Interviewer: Picture the surface first: the binder covers a mostly helical face of FliS, the flagellar export chaperone from Nitrospirota, with a greasy middle and charged edges. The binder is an antibody Fv, with chains VH and VL, each numbered sequentially.
FliS sequence: MQTATLNHQPEGMVSDRVKIVTMLYDGAINFIIKAKEKLEVGDTVGKTHFIKKTSAIVTELANSLNMDGGEIAINLKNLYDFVLERLIKAEINNSMDALNDAEKVMEILRGSWQEMQEVKQV
Starting Fv: VH: EVQLQQSGAELVRPGALVKLSCKASGFNIKFYFIHWVKQRPEQGLELIGWIFAGIRFSIYDPKFQDKASITADTSSNTAYLQLSSLTSEDTAVYYCARRSGGTLDYWGQGTTLTVSS VL: DIKMTQSPSSMSASLGESVTITCKASRDVSGYLSWYQQKPWKSPKTLIYYSNKLQDGVPSRFSGSGSGQDYSLTISSLESDDTATYYCLQYYLSDYTFGSGTKLELK

Structure prediction before any mutation:
Amino acid sequence: MQTATLNHQPEGMVSDRVKIVTMLYDGAINFIIKAKEKLEVGDTVGKTHFIKKTSAIVTELANSLNMDGGEIAINLKNLYDFVLERLIKAEINNSMDALNDAEKVMEILRGSWQEMQEVKQV
Amino acid sequence: EVQLQQSGAELVRPGALVKLSCKASGFNIKFYFIHWVKQRPEQGLELIGWIFAGIRFSIYDPKFQDKASITADTSSNTAYLQLSSLTSEDTAVYYCARRSGGTLDYWGQGTTLTVSS
Amino acid sequence: DIKMTQSPSSMSASLGESVTITCKASRDVSGYLSWYQQKPWKSPKTLIYYSNKLQDGVPSRFSGSGSGQDYSLTISSLESDDTATYYCLQYYLSDYTFGSGTKLELK
């Protein structure tokens, strides 16, 4: 099951965890985009499908947080919780604005994560 | 101790622009949502919007989208509310508040804005 | 958007009495409701969050209850210091709507 919690990865797999996190961000953003496309054409079943896939990814990201990380971990938890709230709102209210909010936050977080990887690889 | 210290009272003319400040102490604004709330004289509380300062992400109530701009400066630990095209309807006390557990747990003392010709 | 109907708009009560203030949401807010006390010329102060959880430092004579769309604040054994305006706030899914307020005066 590829959705296994990131909290159980061995220490020697730090590089693989970074790759998994990147894939999760990319996957969540792509599913939000697909949910928006389905909403635009009035396909509410398809919208809900992609919202559920996005929510599963964001839940995995939230569950993988090491709360010993102090304020950074609290920051990420607050942002993931907000994204999940926007996804619920989008499902209940067919809200494009809620999907746009969720996408924007995930894009910002993905960009911050990519910058960290570029600095560390140098 | 957690505190939000707001800027002093403002007296401005209609059509002007004003920028109100909310300086945090006892916590790092970067990791929190900061809300702005309007209270007209003898009236209730009304959400303007909020910001998550660490990523500069803001949400506005639709009534304020063309009126308000919420920003933050994490280096000075300060949030800002800018109000444009002021009218008498903007005469109010403006509060900033920190979100905790989803609700608003710490409030600034308020800034009185008077818009008068 | 969720509308909040707060009642009564004002009330008078005697020292030692109990009063109840209500807020009704136009939709289910799933317990995401808080209560605030605002004294004249002061900022709001949190009393209750998540419908029934007492904020630290708030006397236990304040209590909250309710679920779904219907919520109440009860103030038992009224003291003179309780003269204030009380507001509810729904915060379901990070959408925020205040009630219109209840002005409480002691006789």
How does the starting design sit there?

Designer: Everything here is computed, not measured: binding effects are judged from modelled complexes and how their interfaces score. In the model, VH Phe52, Ile55 and Phe57 cover the greasy middle, FliS Leu79, Phe82, Val105 and Ile108. VH Trp50 also rests on FliS Phe82, and VH Phe31 lies on FliS Glu71 and Asn75. At the charged edge, VL Leu93 sits among FliS Glu85, Ile88 and Lys89, while VL Asp95 forms salt bridges with FliS Arg86 and Lys89.

Interviewer: Take VH Arg99Leu, in CDR-H3. What does the arginine do beforehand?

Designer: It has no steady contact with FliS. Even so, the replacement is predicted to weaken binding severely, and the starting design remains the best design so far. The model no longer settles on a dependable pose, so there are no new contacts to read, and the old ones don't explain the drop.

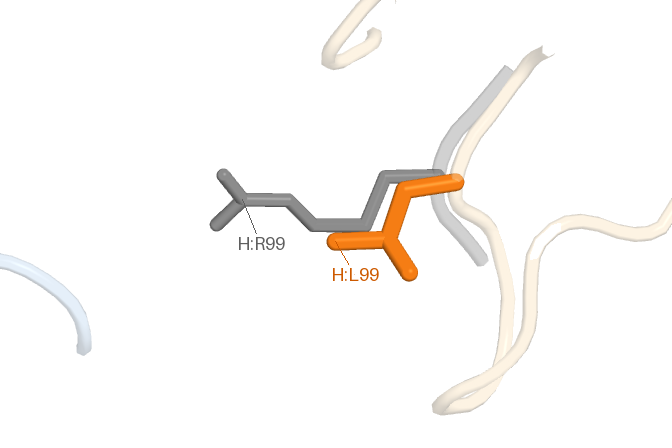
VH Arg99Leu, with the old side chain in gray and the new one in orange, laid onto the earlier pose; no FliS residue (blue) is close enough to be drawn. Dashes in these pictures mark polar contacts in a single prediction; a bond that most other predictions lack is treated as absent in the text.

Interviewer: The next design combines VH Ile55Ala with VL Leu93Asp and VL Asp95Pro. What is at stake?

Designer: Three contact residues. VH Ile55 rests on FliS Leu79 and Ile108, VL Leu93 also makes a backbone hydrogen bond to FliS Arg86, and VL Asp95 holds its salt bridges. The modelled interaction gets far weaker, so the start is kept. No reliable pose emerges. Proline cannot replace aspartate's charge, which may contribute, but the three replacements can't be separated.

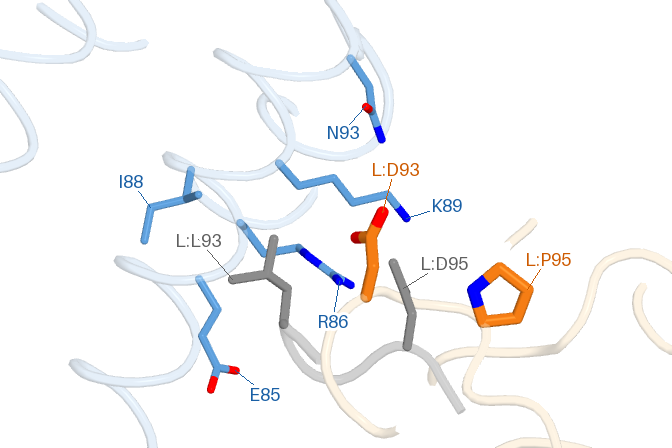
VL Leu93Asp and Asp95Pro laid onto the earlier pose, near FliS Glu85, Arg86, Ile88, Lys89 and Asn93.

Interviewer: What about VL Tyr32Lys with VL Tyr96Phe?

Designer: Neither tyrosine steadily touches FliS. The pair outperforms the start in silico and becomes the best design so far. Lys32 and Phe96 make no steady contact either, so the contacts leave the gain unexplained.

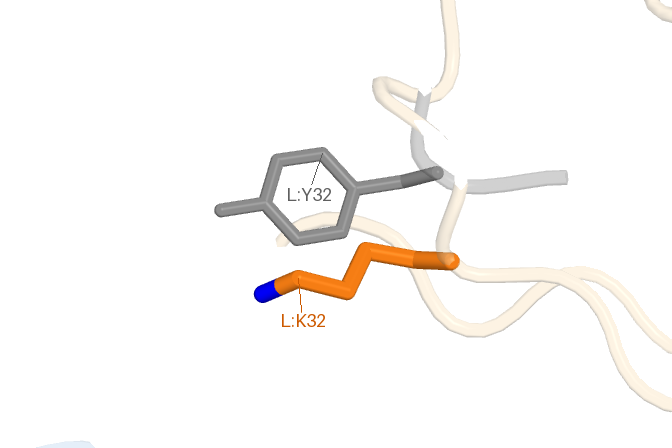
VL Tyr32Lys, with no FliS residue close enough to be drawn.

Interviewer: Building on that, VL Arg27Asp and VL Ser94Gln?

Designer: Arg27 hydrogen-bonds to FliS Asn93, and Ser94 to FliS Glu85. Predicted affinity stays about level, so this design is not carried forward. Asp27 loses its contact, while Gln94 lies against FliS Phe82. Elsewhere, VH Arg98 gains a salt bridge with FliS Glu71, but VH Asp105 comes close to that same glutamate, like charge facing like. Gains and losses may simply offset each other.

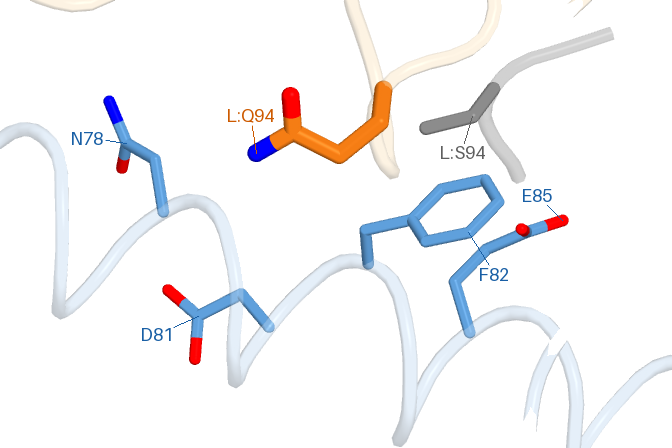
VL Ser94Gln, near FliS Asn78, Asp81, Phe82 and Glu85.

Interviewer: Now three greasy VH positions together: Phe31Leu, Phe52Leu and Ile55Val.

Designer: Phe31 rests on FliS Ile72 and Asn75, Phe52 on FliS Leu79, and Ile55 on FliS Leu79 and Ile108. Together the replacements are predicted to weaken binding drastically, and the best design so far stands. The pose is no longer dependable. All three side chains shrink, and two lose an aromatic ring, so poorer coverage of the greasy surface is a plausible cause, though not one to assign to a single position.

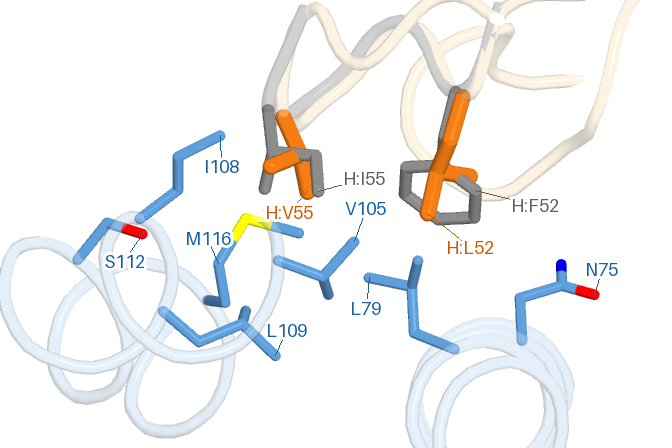
VH Phe52Leu and Ile55Val laid onto the earlier pose, near FliS Asn75, Leu79, Val105, Ile108, Leu109, Ser112 and Met116.

Interviewer: And VH Phe52Leu with Gly54Ser and Ile55Asn?

Designer: Phe52 and Ile55 have the contacts just described; Gly54 only grazes FliS Met116. This design underperforms the best so far in silico, which is therefore retained. Leu52 still reaches FliS Leu79, and Ser54 gains a hydrogen bond to FliS Asn75, but Asn55 keeps only FliS Ile108. Polar asparagine probably suits that greasy spot poorly, though the three changes arrive together.

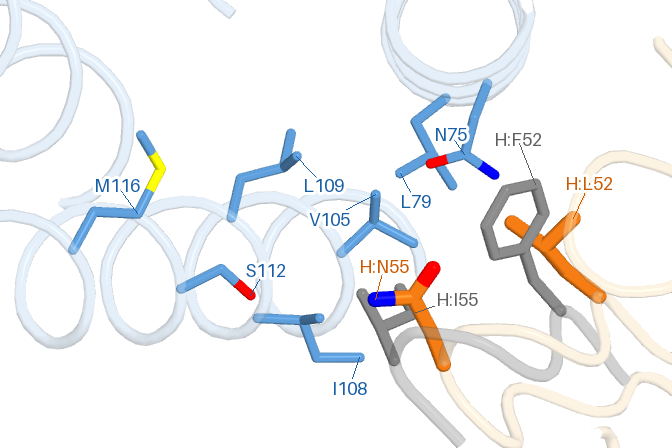
VH Phe52Leu and Ile55Asn, near FliS Asn75, Leu79, Val105, Ile108, Leu109, Ser112 and Met116.

Interviewer: Next, VH Trp50Tyr, VL Arg27Thr and VL Asp95Trp.

Designer: Trp50 lies on FliS Phe82, Arg27 hydrogen-bonds to FliS Asn93, and Asp95 bridges FliS Arg86 and Lys89. The modelled interaction gets much weaker, and the best design so far is unchanged. Again the pose is unreliable. Tryptophan has no charge with which to replace aspartate's salt bridges, a likely but unisolated factor.

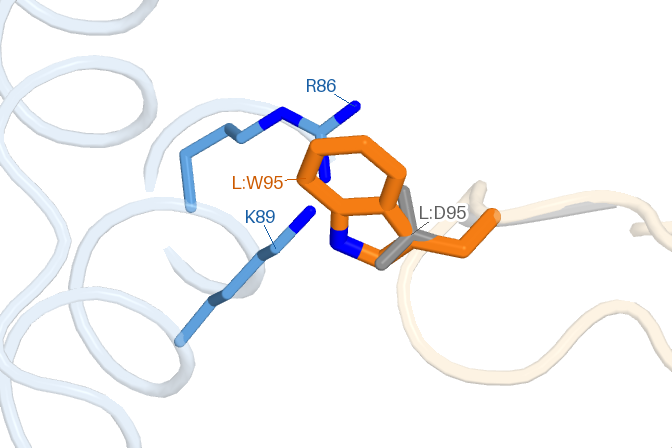
VL Asp95Trp laid onto the earlier pose, near FliS Arg86 and Lys89.

Interviewer: VH Lys30His and VL Ser94Lys?

Designer: Lys30 just grazes FliS Met116, and Ser94 hydrogen-bonds to FliS Glu85. Predicted affinity decreases sharply, so neither replacement is kept. Yet Lys94 looks good locally: it gains a salt bridge and a backbone hydrogen bond to FliS Glu85, and touches Phe82. His30 has only a faint contact with FliS Asn75, and VH Phe33 loses FliS Asn78. The contacts don't account for so large a drop; one attractive salt bridge doesn't guarantee a better interface.

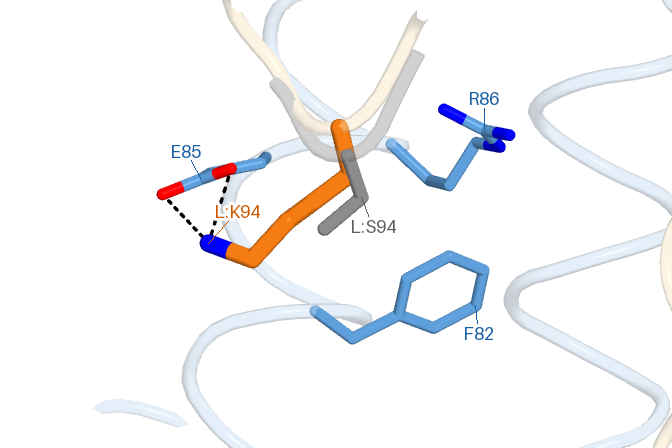
VL Ser94Lys, near FliS Phe82, Glu85 and Arg86.

Interviewer: Then VH Ile55Ala, Ser100Gly and Asp105Lys.

Designer: Ile55 rests on FliS Leu79 and Ile108; Ser100 and Asp105 have no steady contact. This combination is predicted to strengthen binding and becomes the best design so far. Ala55 keeps FliS Ile108, Gly100 grazes FliS Glu71, and Lys105 touches nothing steadily. The pose shifts: VH Phe31, Tyr32 and Phe33 gain FliS Glu115, Ile72 and Asn75 respectively, while VL Leu93 gives up contacts with Arg86, Ile88 and Lys89. Removing a negative charge from the neighbourhood of FliS Glu71 may help, but no single replacement is isolated.

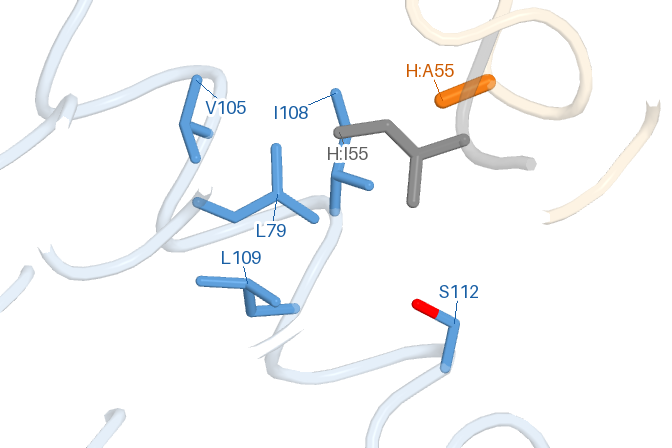
VH Ile55Ala, near FliS Leu79, Val105, Ile108, Leu109 and Ser112.

Interviewer: In CDR-H3, how about VH Gly101Leu with Gly102Ala?

Designer: Gly101 makes a backbone hydrogen bond to FliS Glu71, and Gly102 lightly meets FliS Ile74 and Asn78. The pair is predicted to weaken binding, leaving the best design so far in place. Leu101 now rests on FliS Ile74, but the backbone bond is gone, and Ala102 keeps only a light touch on Asn78. In a shifted pose, VH Lys30 loses its salt bridge with FliS Glu115, while VH Phe31 reaches Ile108 and Ser112. With greasy contacts gained and polar ones lost, the contacts don't settle the cause.

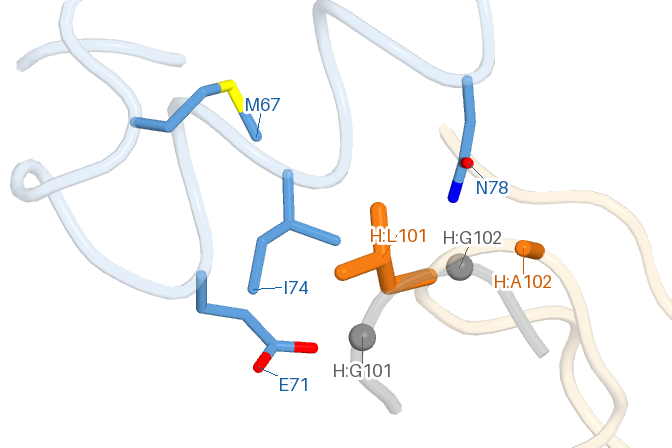
VH Gly101Leu and Gly102Ala, near FliS Met67, Glu71, Ile74 and Asn78.

Interviewer: Try VH Trp50Tyr alone.

Designer: Trp50 lies on FliS Phe82. On its own, this replacement raises predicted affinity, giving a new best design so far. Tyr50 meets Phe82 only lightly, but the pose moves: VH Phe31 reaches FliS Ile108 and Ser112, and VH Lys30 trades its salt bridge with Glu115 for a hydrogen bond to Ser112. A smaller aromatic side chain may allow a better overall fit. The earlier failure containing Trp50Tyr therefore can't simply be blamed on tyrosine.

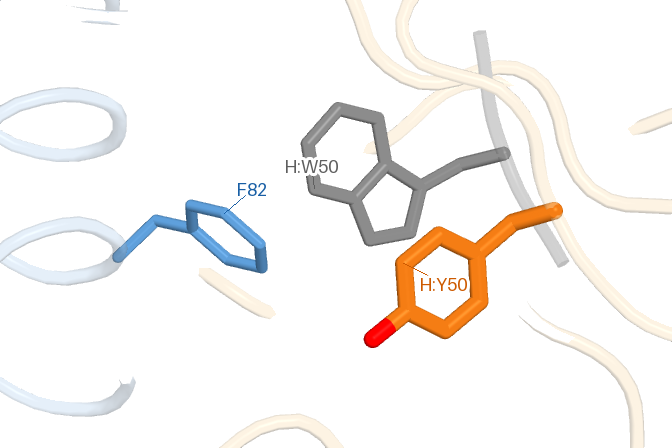
VH Trp50Tyr, near FliS Phe82.

Interviewer: VH Phe31Asn, VH Phe52Tyr and VL Ser94Lys?

Designer: Phe31 now covers FliS Ile108, Ser112 and Met116, with a backbone hydrogen bond to Asn75. Phe52 covers FliS Leu79, Val105 and Ile108; Ser94 touches Phe82 and hydrogen-bonds to Glu85. The design falls far behind in silico and is dropped. Asn31 gains hydrogen bonds to FliS Glu71 and Asn75, Tyr52 to Asn75 and Asn78, and Lys94 a salt bridge with Glu85. But positions 31 and 52 lose Val105, Ile108 and Met116. New polar contacts probably don't repay that lost greasy coverage.

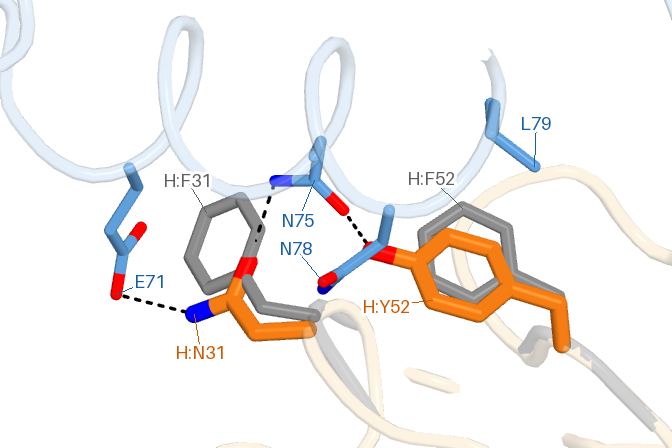
VH Phe31Asn and Phe52Tyr, with the old binder laid onto the new pose, near FliS Glu71, Asn75, Asn78 and Leu79.

Interviewer: VH Phe52Arg with Gly100Phe?

Designer: Phe52 still covers FliS Leu79, Val105 and Ile108, and Gly100 grazes FliS Asn78. The modelled interaction weakens greatly, and the best design so far holds. Arg52 hydrogen-bonds to FliS Asn75, including its backbone, but keeps only Leu79 of the greasy trio; Phe100 finds no steady contact. A charged side chain likely suits this greasy patch badly, though Phe100 may contribute too.

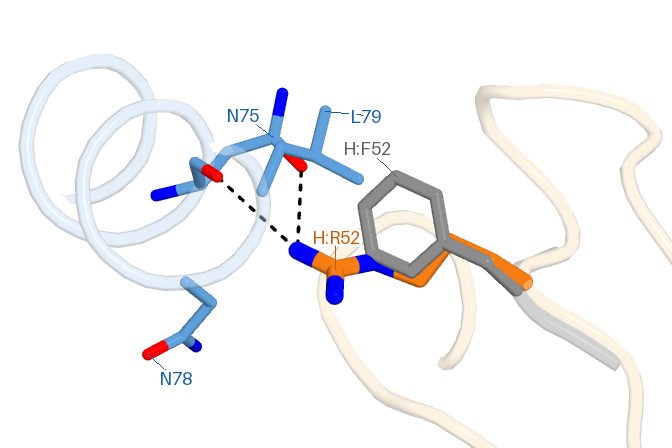
VH Phe52Arg, with the old binder laid onto the new pose, near FliS Asn75, Asn78 and Leu79.

Interviewer: VH Asn28Leu and Gly54Val?

Designer: Asn28 lightly meets FliS Glu115, and Gly54 lightly meets Ile108. Together they are predicted to weaken binding, so both are left out. Leu28 has no steady contact. Val54 rests on FliS Asn75, but the pose shifts and VH Phe31 loses Ile108. Added bulk at 54 may disturb the fit, though Asn28Leu confuses the picture.

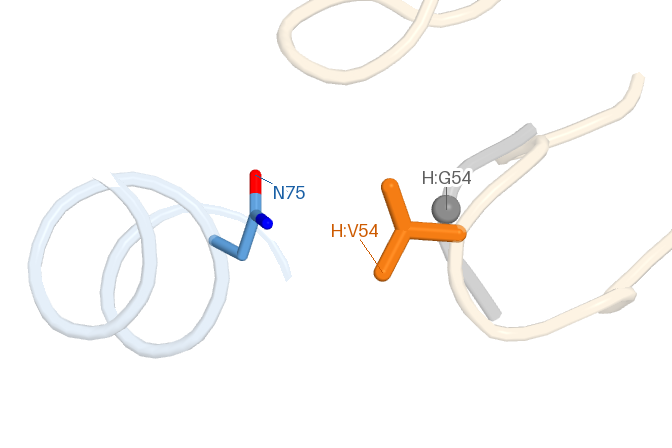
VH Gly54Val, with the old binder laid onto the new pose, near FliS Asn75.

Interviewer: Then VH Gly54Leu by itself?

Designer: The same glycine, with its light touch on FliS Ile108. Predicted affinity drops heavily, and the best design so far survives. Leu54 gains FliS Met116, yet VH Phe31 loses Ile108 and its backbone bond to Asn75, and VH Lys30 loses Ser112. Here the replacement stands alone, so bulk at 54 looks costly in itself.

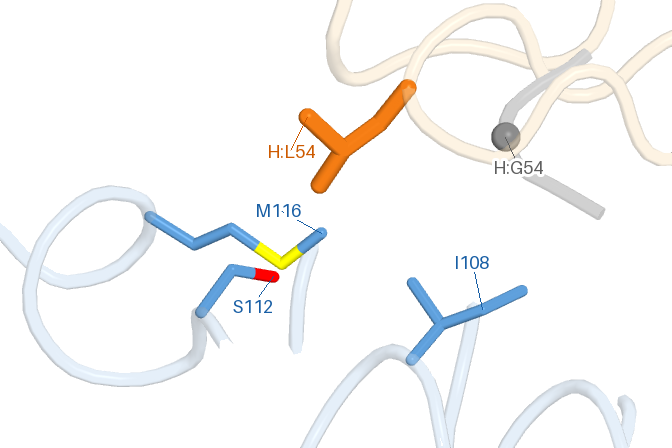
VH Gly54Leu, near FliS Ile108, Ser112 and Met116.

Interviewer: VH Arg99Leu and Gly101Leu together?

Designer: Arg99 brushes FliS Phe82; Gly101 brushes Ile74 and Asn78. Paired, they are predicted to strengthen binding and form the new best design so far. Leu99 settles on FliS Asn78, and Leu101 on Ile74 and Lys77. VH Lys30 regains its salt bridge with Glu115, and VH Gly100 gains a backbone hydrogen bond to Asn78. Greasier side chains may fill this area better. Both appear in earlier failures, so their value seems to depend on the surrounding design.

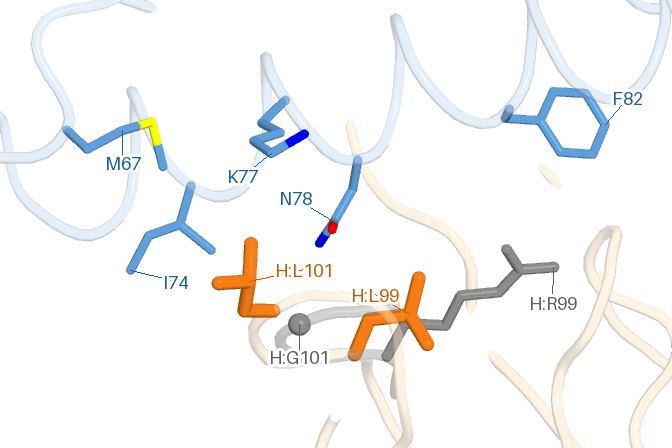
VH Arg99Leu and Gly101Leu, near FliS Met67, Ile74, Lys77, Asn78 and Phe82.

Interviewer: Finally, VH Leu101Asn?

Designer: Leu101 rests on FliS Ile74 and Lys77. The modelled interaction is essentially unchanged, so leucine stays. Asn101 only grazes Ile74 and Asn78, which suggests that leucine's fuller contact there adds little.

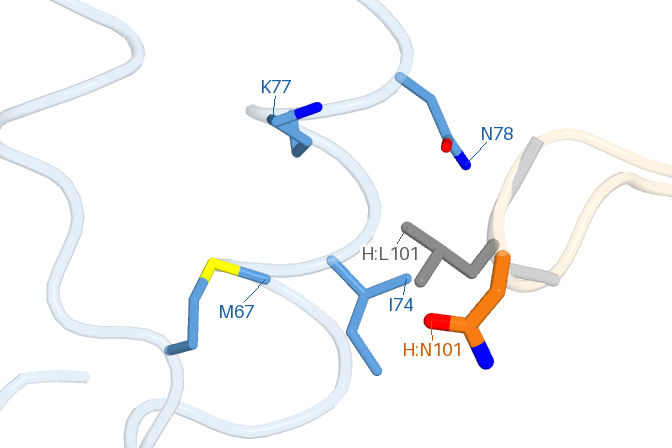
VH Leu101Asn, near FliS Met67, Ile74, Lys77 and Asn78.

Interviewer: So which design comes out on top?

Designer: The one with VH Arg99Leu and Gly101Leu, carrying every earlier accepted replacement. It is predicted to bind far more strongly than the start.
Final Fv: VH: EVQLQQSGAELVRPGALVKLSCKASGFNIKFYFIHWVKQRPEQGLELIGYIFAGARFSIYDPKFQDKASITADTSSNTAYLQLSSLTSEDTAVYYCARLGLGTLKYWGQGTTLTVSS VL: DIKMTQSPSSMSASLGESVTITCKASRDVSGKLSWYQQKPWKSPKTLIYYSNKLQDGVPSRFSGSGSGQDYSLTISSLESDDTATYYCLQYYLSDFTFGSGTKLELK

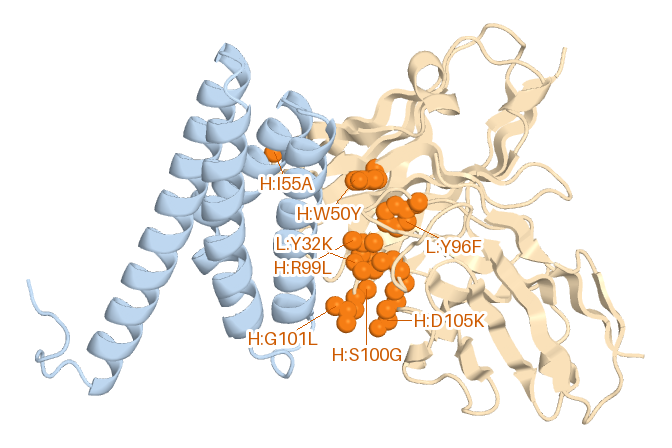
The whole final complex, with FliS in pale blue, the binder in pale orange, and side chains that differ from the start as orange spheres.

Interviewer: What does this target want from a binder?

Designer: The predictions favor aromatic, greasy side chains at the centre. VH Phe31, Phe52 and Phe57 cover FliS Leu79, Val105, Ile108 and their neighbours. Every design that replaces Phe31 or Phe52 does worse, always alongside other changes; Phe57 is untested. At VH 50, tyrosine is favored over tryptophan. VH 54 is best left as glycine, while alanine is tolerated at 55, at least in the right company.

Around the edge, charge should be complementary: VH Lys30 faces FliS Glu115, VH Arg98 faces Glu71, and VL Asp95 faces Lys89. VL Leu93 adds greasy contact beside them. Replacing Asp95 accompanies two large losses, and Ser94Lys two more, none of them isolated. In CDR-H3, leucine at 99 and 101 works as a pair, though 101 also accepts asparagine.

What to avoid is polar or charged chemistry over the greasy centre, bulk at VH 54, and trusting one new hydrogen bond or salt bridge when the rest of the pose suffers.